The target is the bacterial addiction module toxin RelE, and the binder is a nanobody, with both chains numbered sequentially.

Target sequence: MINRHCCITRNRRTRIFANRWFAKFAAKEKISDATLADAVHRAESGLIDADLGSGLIKQRLAREGGGKSGGYRTILIFRSGGRAIFVFAFAKSAKANLSAAELKVYRKAARIMLELGDGEIETEVEAGRLVEVKDDEQG

Starting nanobody, the first incumbent: QVQLQESGGGLVQPGGSLRLSCAASGFTFSIYDMRWYRQAPGEEREFVAFIRSDGSSTNYADSVKGRFTISRDNGKNTLYLQMNSLKPEDTAVYFCVAELLGLLESWGQGTQVTVSS

Predicted structure:
């Protein structure tokens, strides 16, 4: 039986991924998929901590009962109704700003990743360069 | 456009040493993570070593730990692999790989390392 949210145009859910570095970091720091999904859902609602251009955004992670996740800010590649890709995290106490050189290159990467087709994304997942994040808010 | 050129390969006796270099151009080297991979004839590519863009973190395949050292000089846009205590099993083509945000990979053409008595 096909899940209607997965198979039709009304399935506008943003698919959520992490690059391999962020996935390893999140596992090590015990940052849950639910915390990552919350950051994306806030972005879908227009609650974005900073818009860095070309689909790059900064997003704060929500607290999980006082756990470590409340101390991190993230950079992700984001398009509402398309995909979100977590690429980088900062501890709250760390310098949060990217240099101009970093932004230029990261924006180019964001445009490339957002322009990939679904088949190309599946290839990246199979290669282990992307890890899909579970989104518990299933309709 | 990312350009990567490996050098320093060659023929060496078991127990010997080689230093591989990878010259980078056409991109901002200092914001890319870098890797070495190798491929022996008839085998799949094998991860060898990783170094973070700022040099703060490294990681190695178990088969090379303690013998190989990855390093980078961001001022010279160059990645290095120091290979010590070489074994016949290290015979392979060695590839330099540049990785942006863990998402986009660019590969060099490789340099041959042959360890033979």
């Amino acid at each position: 039986m096909i899940n209607r949210h997965c198979c039709i145009t009304r399935n506008r859910r943003t698919r959520i991924f992490a690059n391999r570095w962020f996935a390893k970091f999140a596992a090590k720091e015990k940052i849950s998929d639910a915390t990552l999904a919350d950051a994306v859902h806030r972005a879908e609602s227009g609650l974005i901590d900073a818009d860095l251009g070309s689909g790059l955004i900064k997003q704060r992670l929500a607290r999980e009962g006082g756990g470590k996740s409340g101390g991190y800010r993230t950079i992700l590649i984001f398009r509402s109704g398309g995909r979100a890709i977590f690429v980088f995290a900062f501890a709250k106490s760390a310098k949060a700003n990217l240099s101009a050189a970093e932004l230029k290159v990261y924006r180019k990467a964001a445009r490339i990743m957002l322009e990939l087709g679904d088949g190309e994304i599946e290839t990246e997942v199979e290669a282990g360069r992307l890890v899909e994040v579970k989104d518990d808010e299933q309709g | 456009q990312v350009q990567l050129q490996e050098s320093g390969g060659g023929l060496v006796q078991p127990g010997g040493s080689l230093r591989l270099s990878c010259a980078a151009s056409g991109f901002t080297f200092s914001i890319y993570d870098m890797r070495w991979y190798r491929q022996a004839p008839g085998e799949e590519r094998e991860f060898v070593a990783f170094i973070r863009s700022d040099g703060s973190s490294t990681n190695y395949a178990d088969s090379v730990k303690g013998r190989f050292t990855i390093s980078r000089d961001n001022g010279k846009n160059t990645l290095y692999l120091q290979m010590n205590s070489l074994k016949p099993e290290d015979t392979a083509v060695y590839f330099c790989v540049a990785e942006l945000l863990g998402l986009l990979e660019s590969w060099g053409q490789g340099t041959q390392v042959t360890v033979s008595s």

The structures and the binding outcomes described here were all computed, not measured, so whether any of these designs truly binds is unknown.

## Mutant 1: threonine in place of Leu100

The first mutant carried threonine in place of Leu100, in the binder's CDR3 loop. The replacement was expected to hurt, and the incumbent stayed as it was. In the incumbent, Leu100 lay against Val105, Tyr106 and Ala109 on a helix of the target. The model did not settle on a reliable placement for the mutant, so its new contacts cannot be read. A likely reason is polarity: threonine is smaller than leucine and carries a hydroxyl group, so it offers less greasy surface to a largely nonpolar patch.

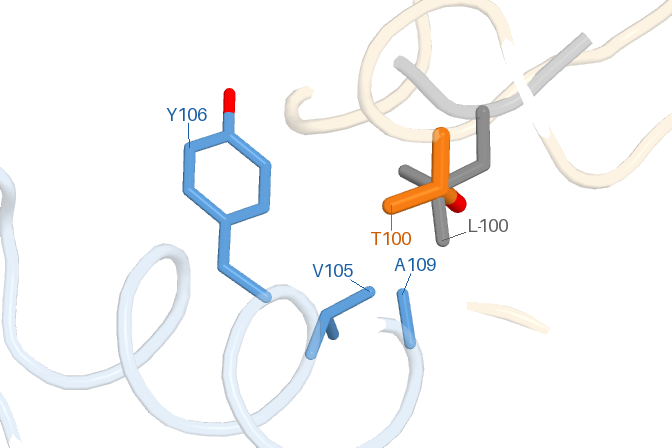
Threonine in place of Leu100, with the old side chain in gray, the new one in orange, and the target's Val105, Tyr106 and Ala109 in blue. Throughout, dashed lines are the polar contacts of just the one model drawn; the text goes by what most predictions agree on, which may be fewer bonds.

## Mutant 2: phenylalanine in place of Gly102

The next mutant carried phenylalanine in place of Gly102, also in CDR3. The modelled interface improved, and this mutant became the incumbent. Glycine has no side chain, and Gly102 had made only light contact with the target's Asn19, Arg20 and Arg129. Phe102 rested on Arg20 and Trp21, and its backbone hydrogen-bonded to Arg20.

Neighboring binder residues shifted too. Leu103 now lay against Arg129, and the backbone of Leu104 hydrogen-bonded to Glu124, while Glu105 lost its salt bridge with Arg20. The gain probably came in part from giving the target's Trp21 an aromatic partner where there had been no side chain at all.

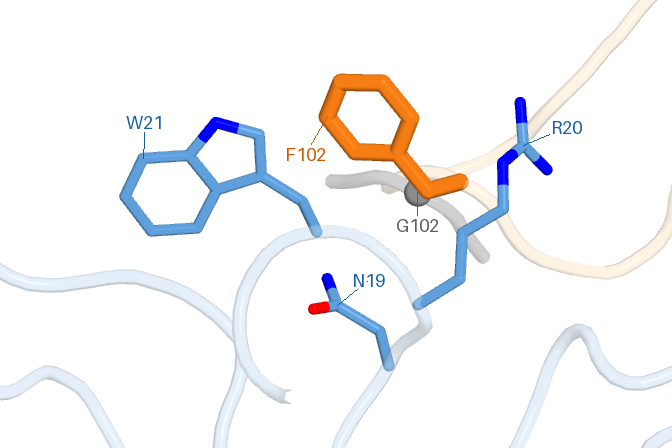
Phenylalanine in place of Gly102, shown with the target's Asn19, Arg20 and Trp21.

## Mutant 3: alanine in place of Leu103

With Phe102 carried forward, this mutant took alanine in place of Leu103, the next residue along CDR3. Computed binding went up, and the mutant became the new incumbent. Leu103 had rested on the target's Asn19, Met113, Arg129 and Leu130. Ala103, a much smaller residue, made only slight contact with Met113, Glu124, Arg129 and Leu130. The contacts do not explain this result, since the replacement gave up packing and gained nothing obvious in return. It is a useful reminder that a longer list of contacts does not guarantee a better prediction.

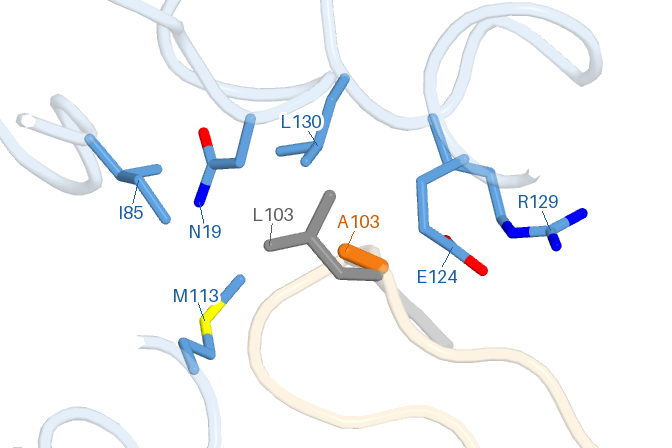
Alanine in place of Leu103, shown with the target's Asn19, Ile85, Met113, Glu124, Arg129 and Leu130.

## Mutant 4: valine in place of Phe102

The incumbent now held both Phe102 and Ala103. This mutant carried valine in place of Phe102. Predicted affinity decreased sharply, and the incumbent was kept. Phe102 had been lying against Arg20 and Trp21 of the target; with valine there, the model gave no dependable picture of the interface. Valine is nonpolar like phenylalanine, but it is smaller and has no ring. Glycine had also fared worse than phenylalanine here, so the broad aromatic face appears to be what this position needs.

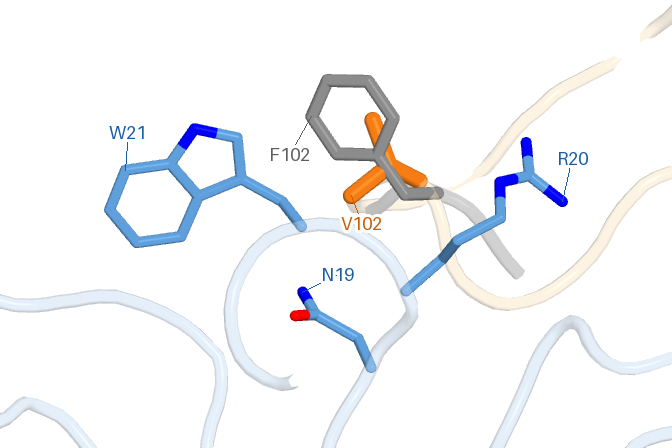
Valine in place of Phe102, shown with the target's Asn19, Arg20 and Trp21.

## Mutant 5: isoleucine in place of Arg52

Attention moved to CDR2, where this mutant carried isoleucine in place of Arg52. The predicted effect was negative, and the incumbent stood. Arg52 had formed a salt bridge with the target's Glu102. Ile52 instead lay against Val105 and Lys108, and the whole nanobody sat differently on the target, so the two sets of contacts are not a like-for-like comparison. The plainest inference is that isoleucine has no charge with which to answer Glu102, and that its new nonpolar contact did not make up for this.

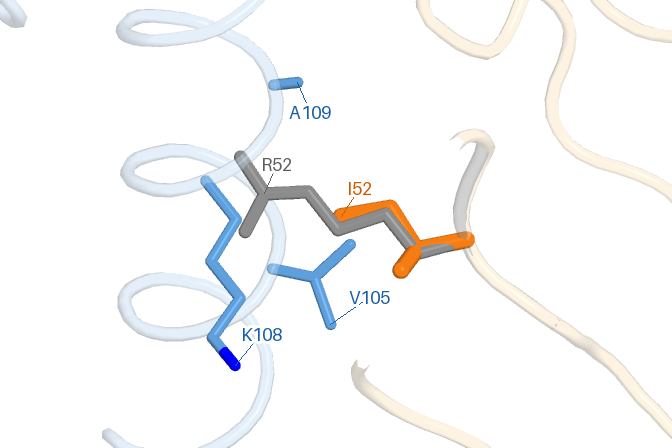
Isoleucine in place of Arg52, with the old binder laid onto the new pose, shown with the target's Val105, Lys108 and Ala109.

## Mutant 6: tyrosine in place of Leu100

This mutant returned to position 100, with tyrosine in place of Leu100. The modelled interface deteriorated badly, and the replacement was not kept. In this incumbent, Leu100 rested on the target's Ala109 and Ile112, slightly different neighbors from those in the starting design. No trustworthy arrangement emerged for the tyrosine. Its side chain is larger than leucine's and ends in a polar hydroxyl, and either feature may be a poor match for these nonpolar neighbors.

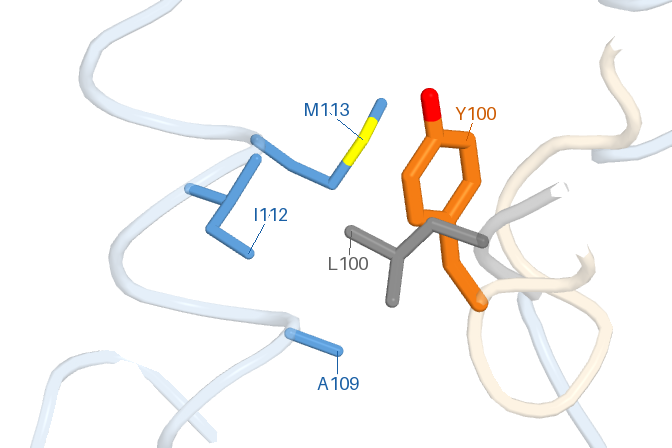
Tyrosine in place of Leu100, shown with the target's Ala109, Ile112 and Met113.

## Mutant 7: leucine in place of Ile31

Here the change was in CDR1: leucine in place of Ile31. Computed binding went down by a large margin, and the incumbent remained. The replacement's own contacts give no clue, because both Ile31 and Leu31 lay against the target's Val105 and Lys108.

The differences were elsewhere. Arg52 lost its salt bridge with Glu102, and the backbone of Leu104 lost its hydrogen bond to Glu124, while the backbone of Ala103 gained one to Arg129. Those losses may account for some of the drop, although the two side chains are alike in size and polarity.

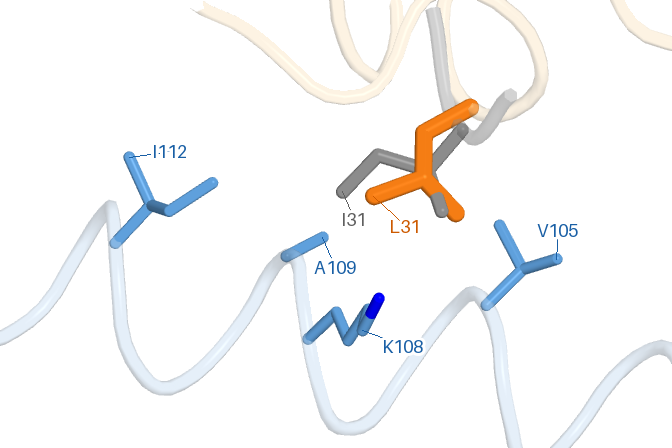
Leucine in place of Ile31, shown with the target's Val105, Lys108, Ala109 and Ile112.

## Mutant 8: isoleucine in place of Leu104

This mutant made the reverse swap in CDR3, isoleucine in place of Leu104. It was expected to hurt severely, so Leu104 was retained. Leu104 had rested on Met113, Leu116 and Glu124 of the target, and its backbone had hydrogen-bonded to Glu124. The model could not place the mutant with any assurance. Leucine and isoleucine have the same number of atoms and similar polarity, so bulk and greasiness do not explain the fall; the different branching of the side chain may matter, but no contacts are available to confirm it.

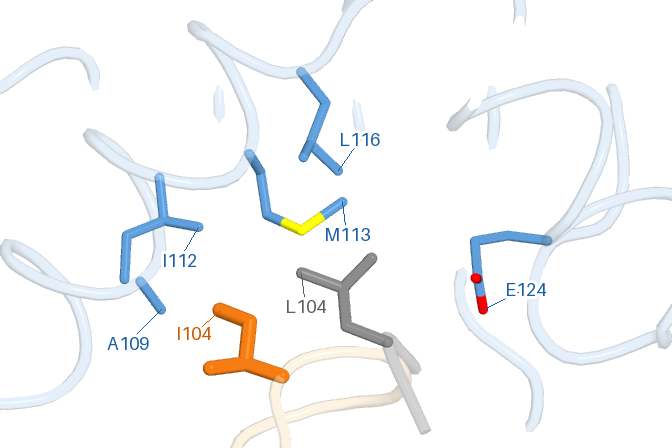
Isoleucine in place of Leu104, shown with the target's Ala109, Ile112, Met113, Leu116 and Glu124.

## Mutant 9: asparagine in place of Arg52

At position 52 again, this mutant carried asparagine in place of Arg52. Predicted affinity decreased greatly, and the incumbent was unchanged. The salt bridge from Arg52 to the target's Glu102 was gone, and Asn52 made only glancing contact with Lys108 in a shifted pose. Asparagine is polar but uncharged, and it is shorter than arginine. As with isoleucine, the missing positive charge is a reasonable explanation, and here polarity alone did not replace it.

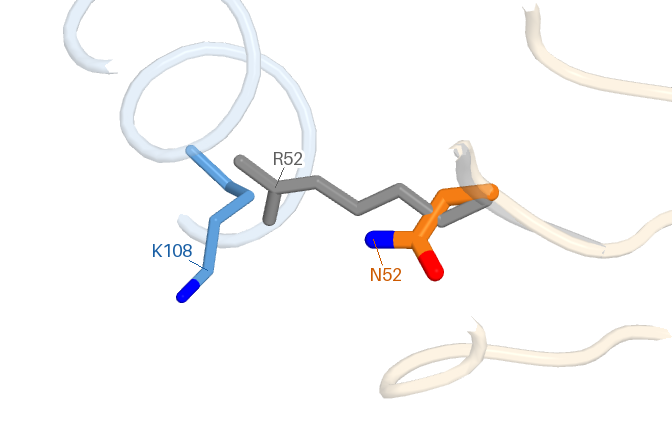
Asparagine in place of Arg52, with the old binder laid onto the new pose, shown with the target's Lys108.

## Mutant 10: phenylalanine in place of Ile31

This mutant carried phenylalanine in place of Ile31 in CDR1. The predicted effect was negative, though less so than with leucine, and Ile31 stayed. Ile31 had lain against both Val105 and Lys108 of the target, whereas Phe31 kept only Lys108. Elsewhere, the binder's Glu105 gained a salt bridge with Arg20, yet the prediction still fell. The larger ring probably fitted less well beside Val105 than the compact isoleucine did.

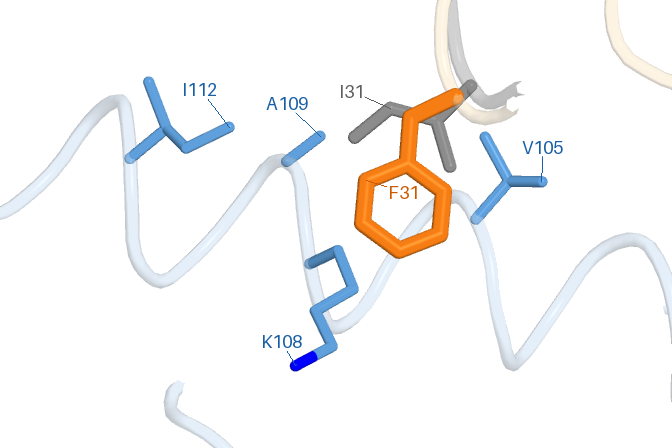
Phenylalanine in place of Ile31, shown with the target's Val105, Lys108, Ala109 and Ile112.

## Mutant 11: arginine in place of Ile31

A charged residue came next at the same position: arginine in place of Ile31. The modelled interface deteriorated drastically, and the mutant was set aside. The incumbent's Ile31 sat against nonpolar Val105 and positively charged Lys108. The arginine mutant had no pose firm enough to interpret. A positive side chain would be expected to repel Lys108 and to suit Val105 poorly, which fits the size of the drop.

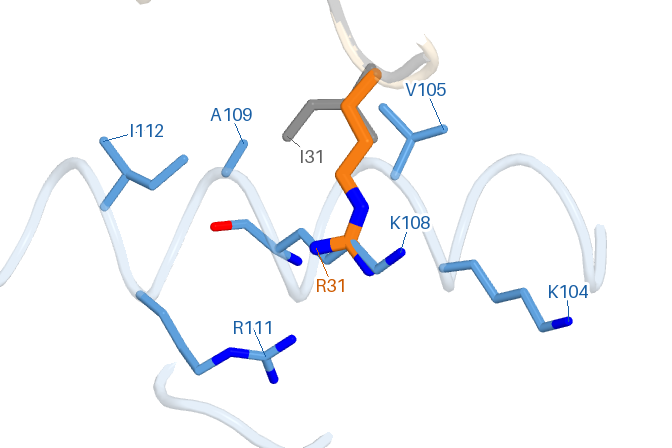
Arginine in place of Ile31, with the variant laid onto the earlier design's pose, shown with the target's Lys104, Val105, Lys108, Ala109, Arg111 and Ile112.

## Mutant 12: tryptophan in place of Glu105

Near the end of CDR3, this mutant carried tryptophan in place of Glu105. Computed binding went down steeply, and Glu105 was kept. Glu105 had both lain against the target's Arg129 and formed a salt bridge with it. For the tryptophan, the modelling left the contacts unresolved. Tryptophan is large and aromatic but neutral, so the likeliest loss is the negative charge that had been paired with Arg129.

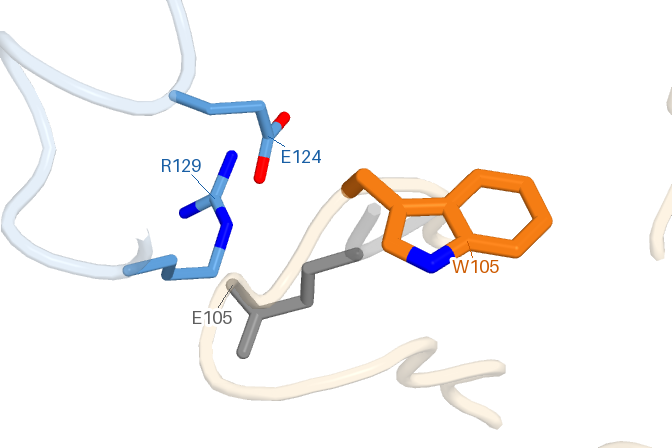
Tryptophan in place of Glu105, with the variant laid onto the earlier design's pose, shown with the target's Glu124 and Arg129.

## Mutant 13: tryptophan in place of Ser53

The same residue type was then placed in CDR2, with tryptophan in place of Ser53. This replacement was expected to help, and the mutant became the incumbent, joining Phe102 and Ala103. Ser53 had made no lasting contact with the target. Trp53 lay against Ala101, Glu102 and Val105, all on a helix, and Glu105 of the binder regained a salt bridge with Arg20. The simplest inference is that a large side chain covered target surface that the small serine had left untouched.

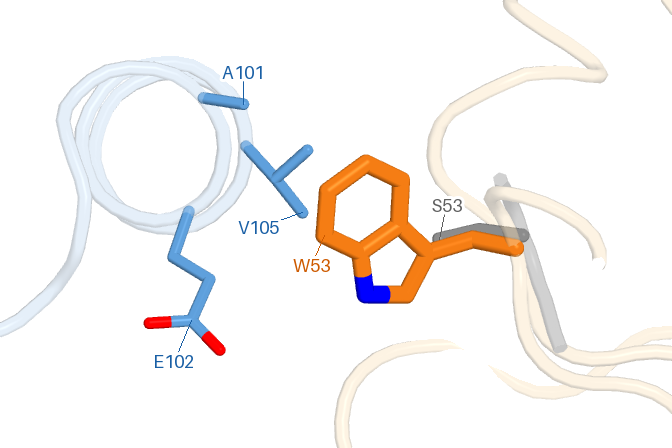
Tryptophan in place of Ser53, shown with the target's Ala101, Glu102 and Val105.

## Mutant 14: aspartate in place of Glu99

With Trp53 now in the incumbent, this mutant carried aspartate in place of Glu99, at the start of the CDR3 contacts. The predicted effect was close to neutral, and the incumbent was retained. Both Glu99 and Asp99 formed a salt bridge with the target's Arg20, so the key charge was preserved on a slightly shorter side chain.

Around it, Phe102 gained contact with Asn19 and Arg20, and Ala103 with Met113, while the backbone of Leu104 lost its hydrogen bond to Glu124. These changes may roughly have cancelled out.

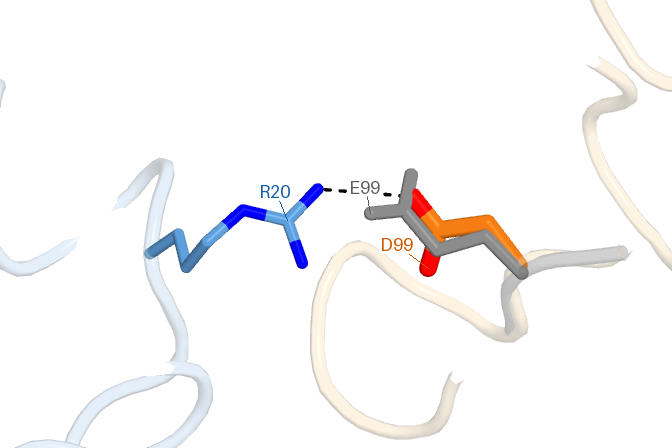
Aspartate in place of Glu99, shown with the target's Arg20.

## Mutant 15: serine in place of Arg52

Position 52 was changed once more, to serine in place of Arg52. Predicted affinity decreased by a wide margin, and the incumbent held. Arg52 had again been in a salt bridge with the target's Glu102, and the serine mutant yielded no interface clear enough to describe. Serine is small and uncharged. Isoleucine, asparagine and serine differ in size and polarity, but all lack arginine's positive charge, and all were predicted to be worse.

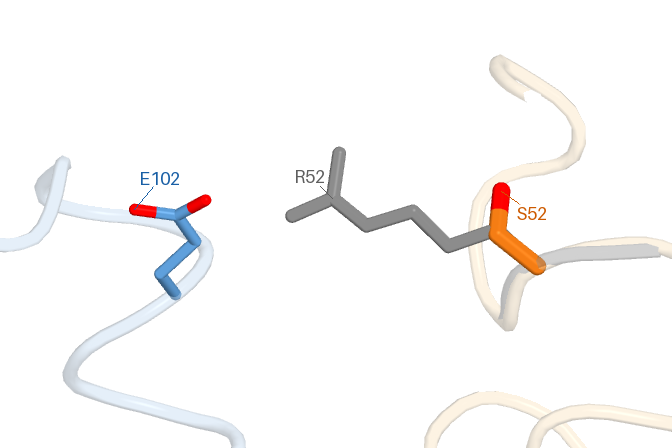
Serine in place of Arg52, with the variant laid onto the earlier design's pose, shown with the target's Glu102.

## Mutant 16: arginine in place of Glu99

This mutant reversed the charge at position 99, with arginine in place of Glu99. The replacement was expected to hurt, and Glu99 remained. The salt bridge with the target's Arg20 was replaced by two positive charges near each other. The binder's own Arg35, which had also sat close to Arg20, no longer did so, but that relief was not enough to rescue the prediction. Repulsion in place of attraction is the natural explanation, especially as aspartate, which kept the negative charge, had made little difference.

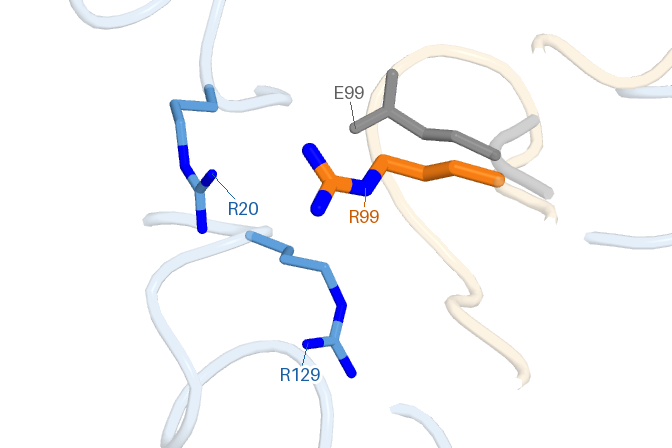
Arginine in place of Glu99, shown with the target's Arg20 and Arg129.

## Mutant 17: phenylalanine in place of Leu100

The following mutant carried phenylalanine in place of Leu100. The modelled interface deteriorated heavily, and leucine was kept. Leu100 had been resting on the target's Ala109 and Ile112, and the phenylalanine mutant gave no settled pose to compare with it. Phenylalanine has no hydroxyl, so polarity cannot be the whole problem with aromatic residues here; a bulky ring may simply be too large for the site.

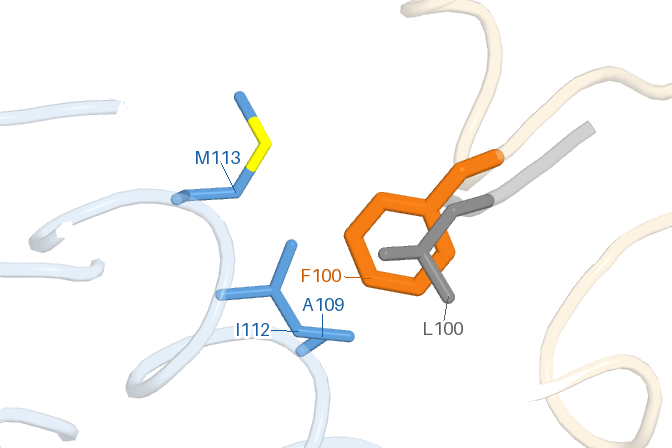
Phenylalanine in place of Leu100, shown with the target's Ala109, Ile112 and Met113.

## Mutant 18: methionine in place of Leu101

This mutant carried methionine in place of Leu101, in the middle of CDR3. Computed binding hardly moved, and the incumbent was left in place. Leu101 lay against the target's Val87, Tyr106 and Ala109, with its backbone hydrogen-bonded to Asn19. Met101 kept all of this and added Phe88.

Phe102 also gained contact with Asn19, and Ala103 with Leu130, while Trp53 lost Ala101. Since both side chains are nonpolar and similar in size, a near-even result is unsurprising.

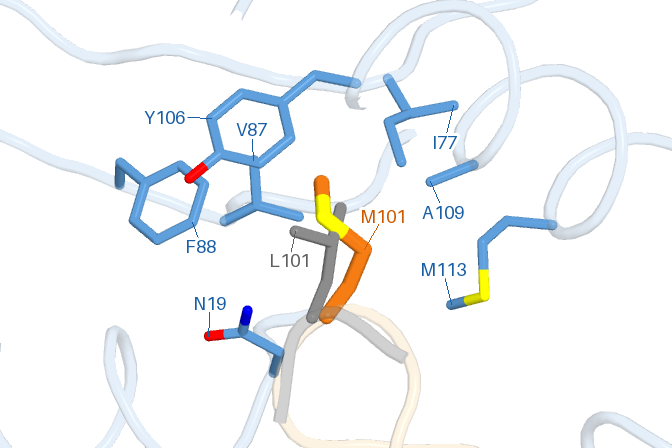
Methionine in place of Leu101, shown with the target's Asn19, Ile77, Val87, Phe88, Tyr106, Ala109 and Met113.

## The last incumbent

The best design overall was the incumbent from mutant 13, which carried phenylalanine in place of Gly102, alanine in place of Leu103 and tryptophan in place of Ser53. Its predicted affinity was far higher than that of the starting nanobody.

Final nanobody sequence: QVQLQESGGGLVQPGGSLRLSCAASGFTFSIYDMRWYRQAPGEEREFVAFIRWDGSSTNYADSVKGRFTISRDNGKNTLYLQMNSLKPEDTAVYFCVAELLFALESWGQGTQVTVSS

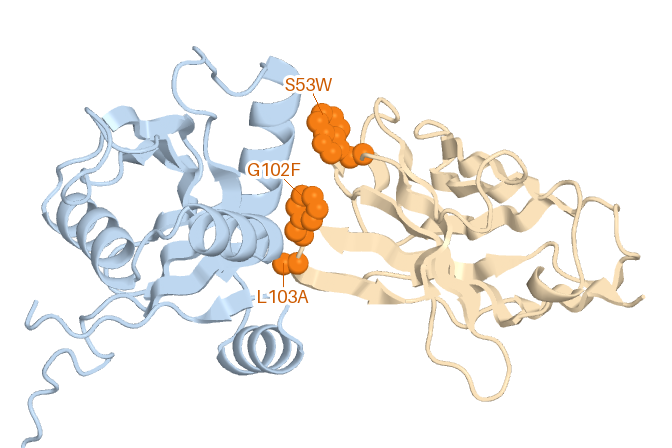
The whole final complex, with the target in pale blue, the binder in pale orange, and the side chains that differ from the start as orange spheres.

## What this target wants from a binder

The predictions favor a binder that matches charges at the edges of the site and lays well-fitted nonpolar side chains along the helix containing Val105, Ala109 and Ile112.

Charge pairing is the clearest lesson. At binder position 99, a negative residue is favored opposite the target's Arg20: glutamate and aspartate came out about equal, and arginine was worse. At position 52, arginine is favored opposite Glu102, as each of the three uncharged replacements was predicted to lose. At position 105, glutamate is favored near Arg129 and Arg20, although tryptophan was the only alternative tried. The binder's Arg35 still sits near Arg20 with the same charge, a possible weakness that was never tested.

The nonpolar positions are particular about shape. Leucine is favored at position 100 over threonine, tyrosine and phenylalanine, and at position 104 over isoleucine. Isoleucine is favored at position 31 over leucine, phenylalanine and arginine. Position 101 is more forgiving, with leucine and methionine nearly equal.

Large aromatic residues are favored only in certain places: phenylalanine at position 102, beside Trp21, and tryptophan at position 53, over Ala101, Glu102 and Val105. At positions 31, 100 and 105, the aromatic residues tried were predicted to hurt. Position 103 favors alanine over leucine, for reasons the contacts do not reveal.

What the predictions advise against, then, is placing positive charge near Arg20 or Lys108, removing the charge that answers Glu102, and adding bulk where a compact nonpolar side chain already fits.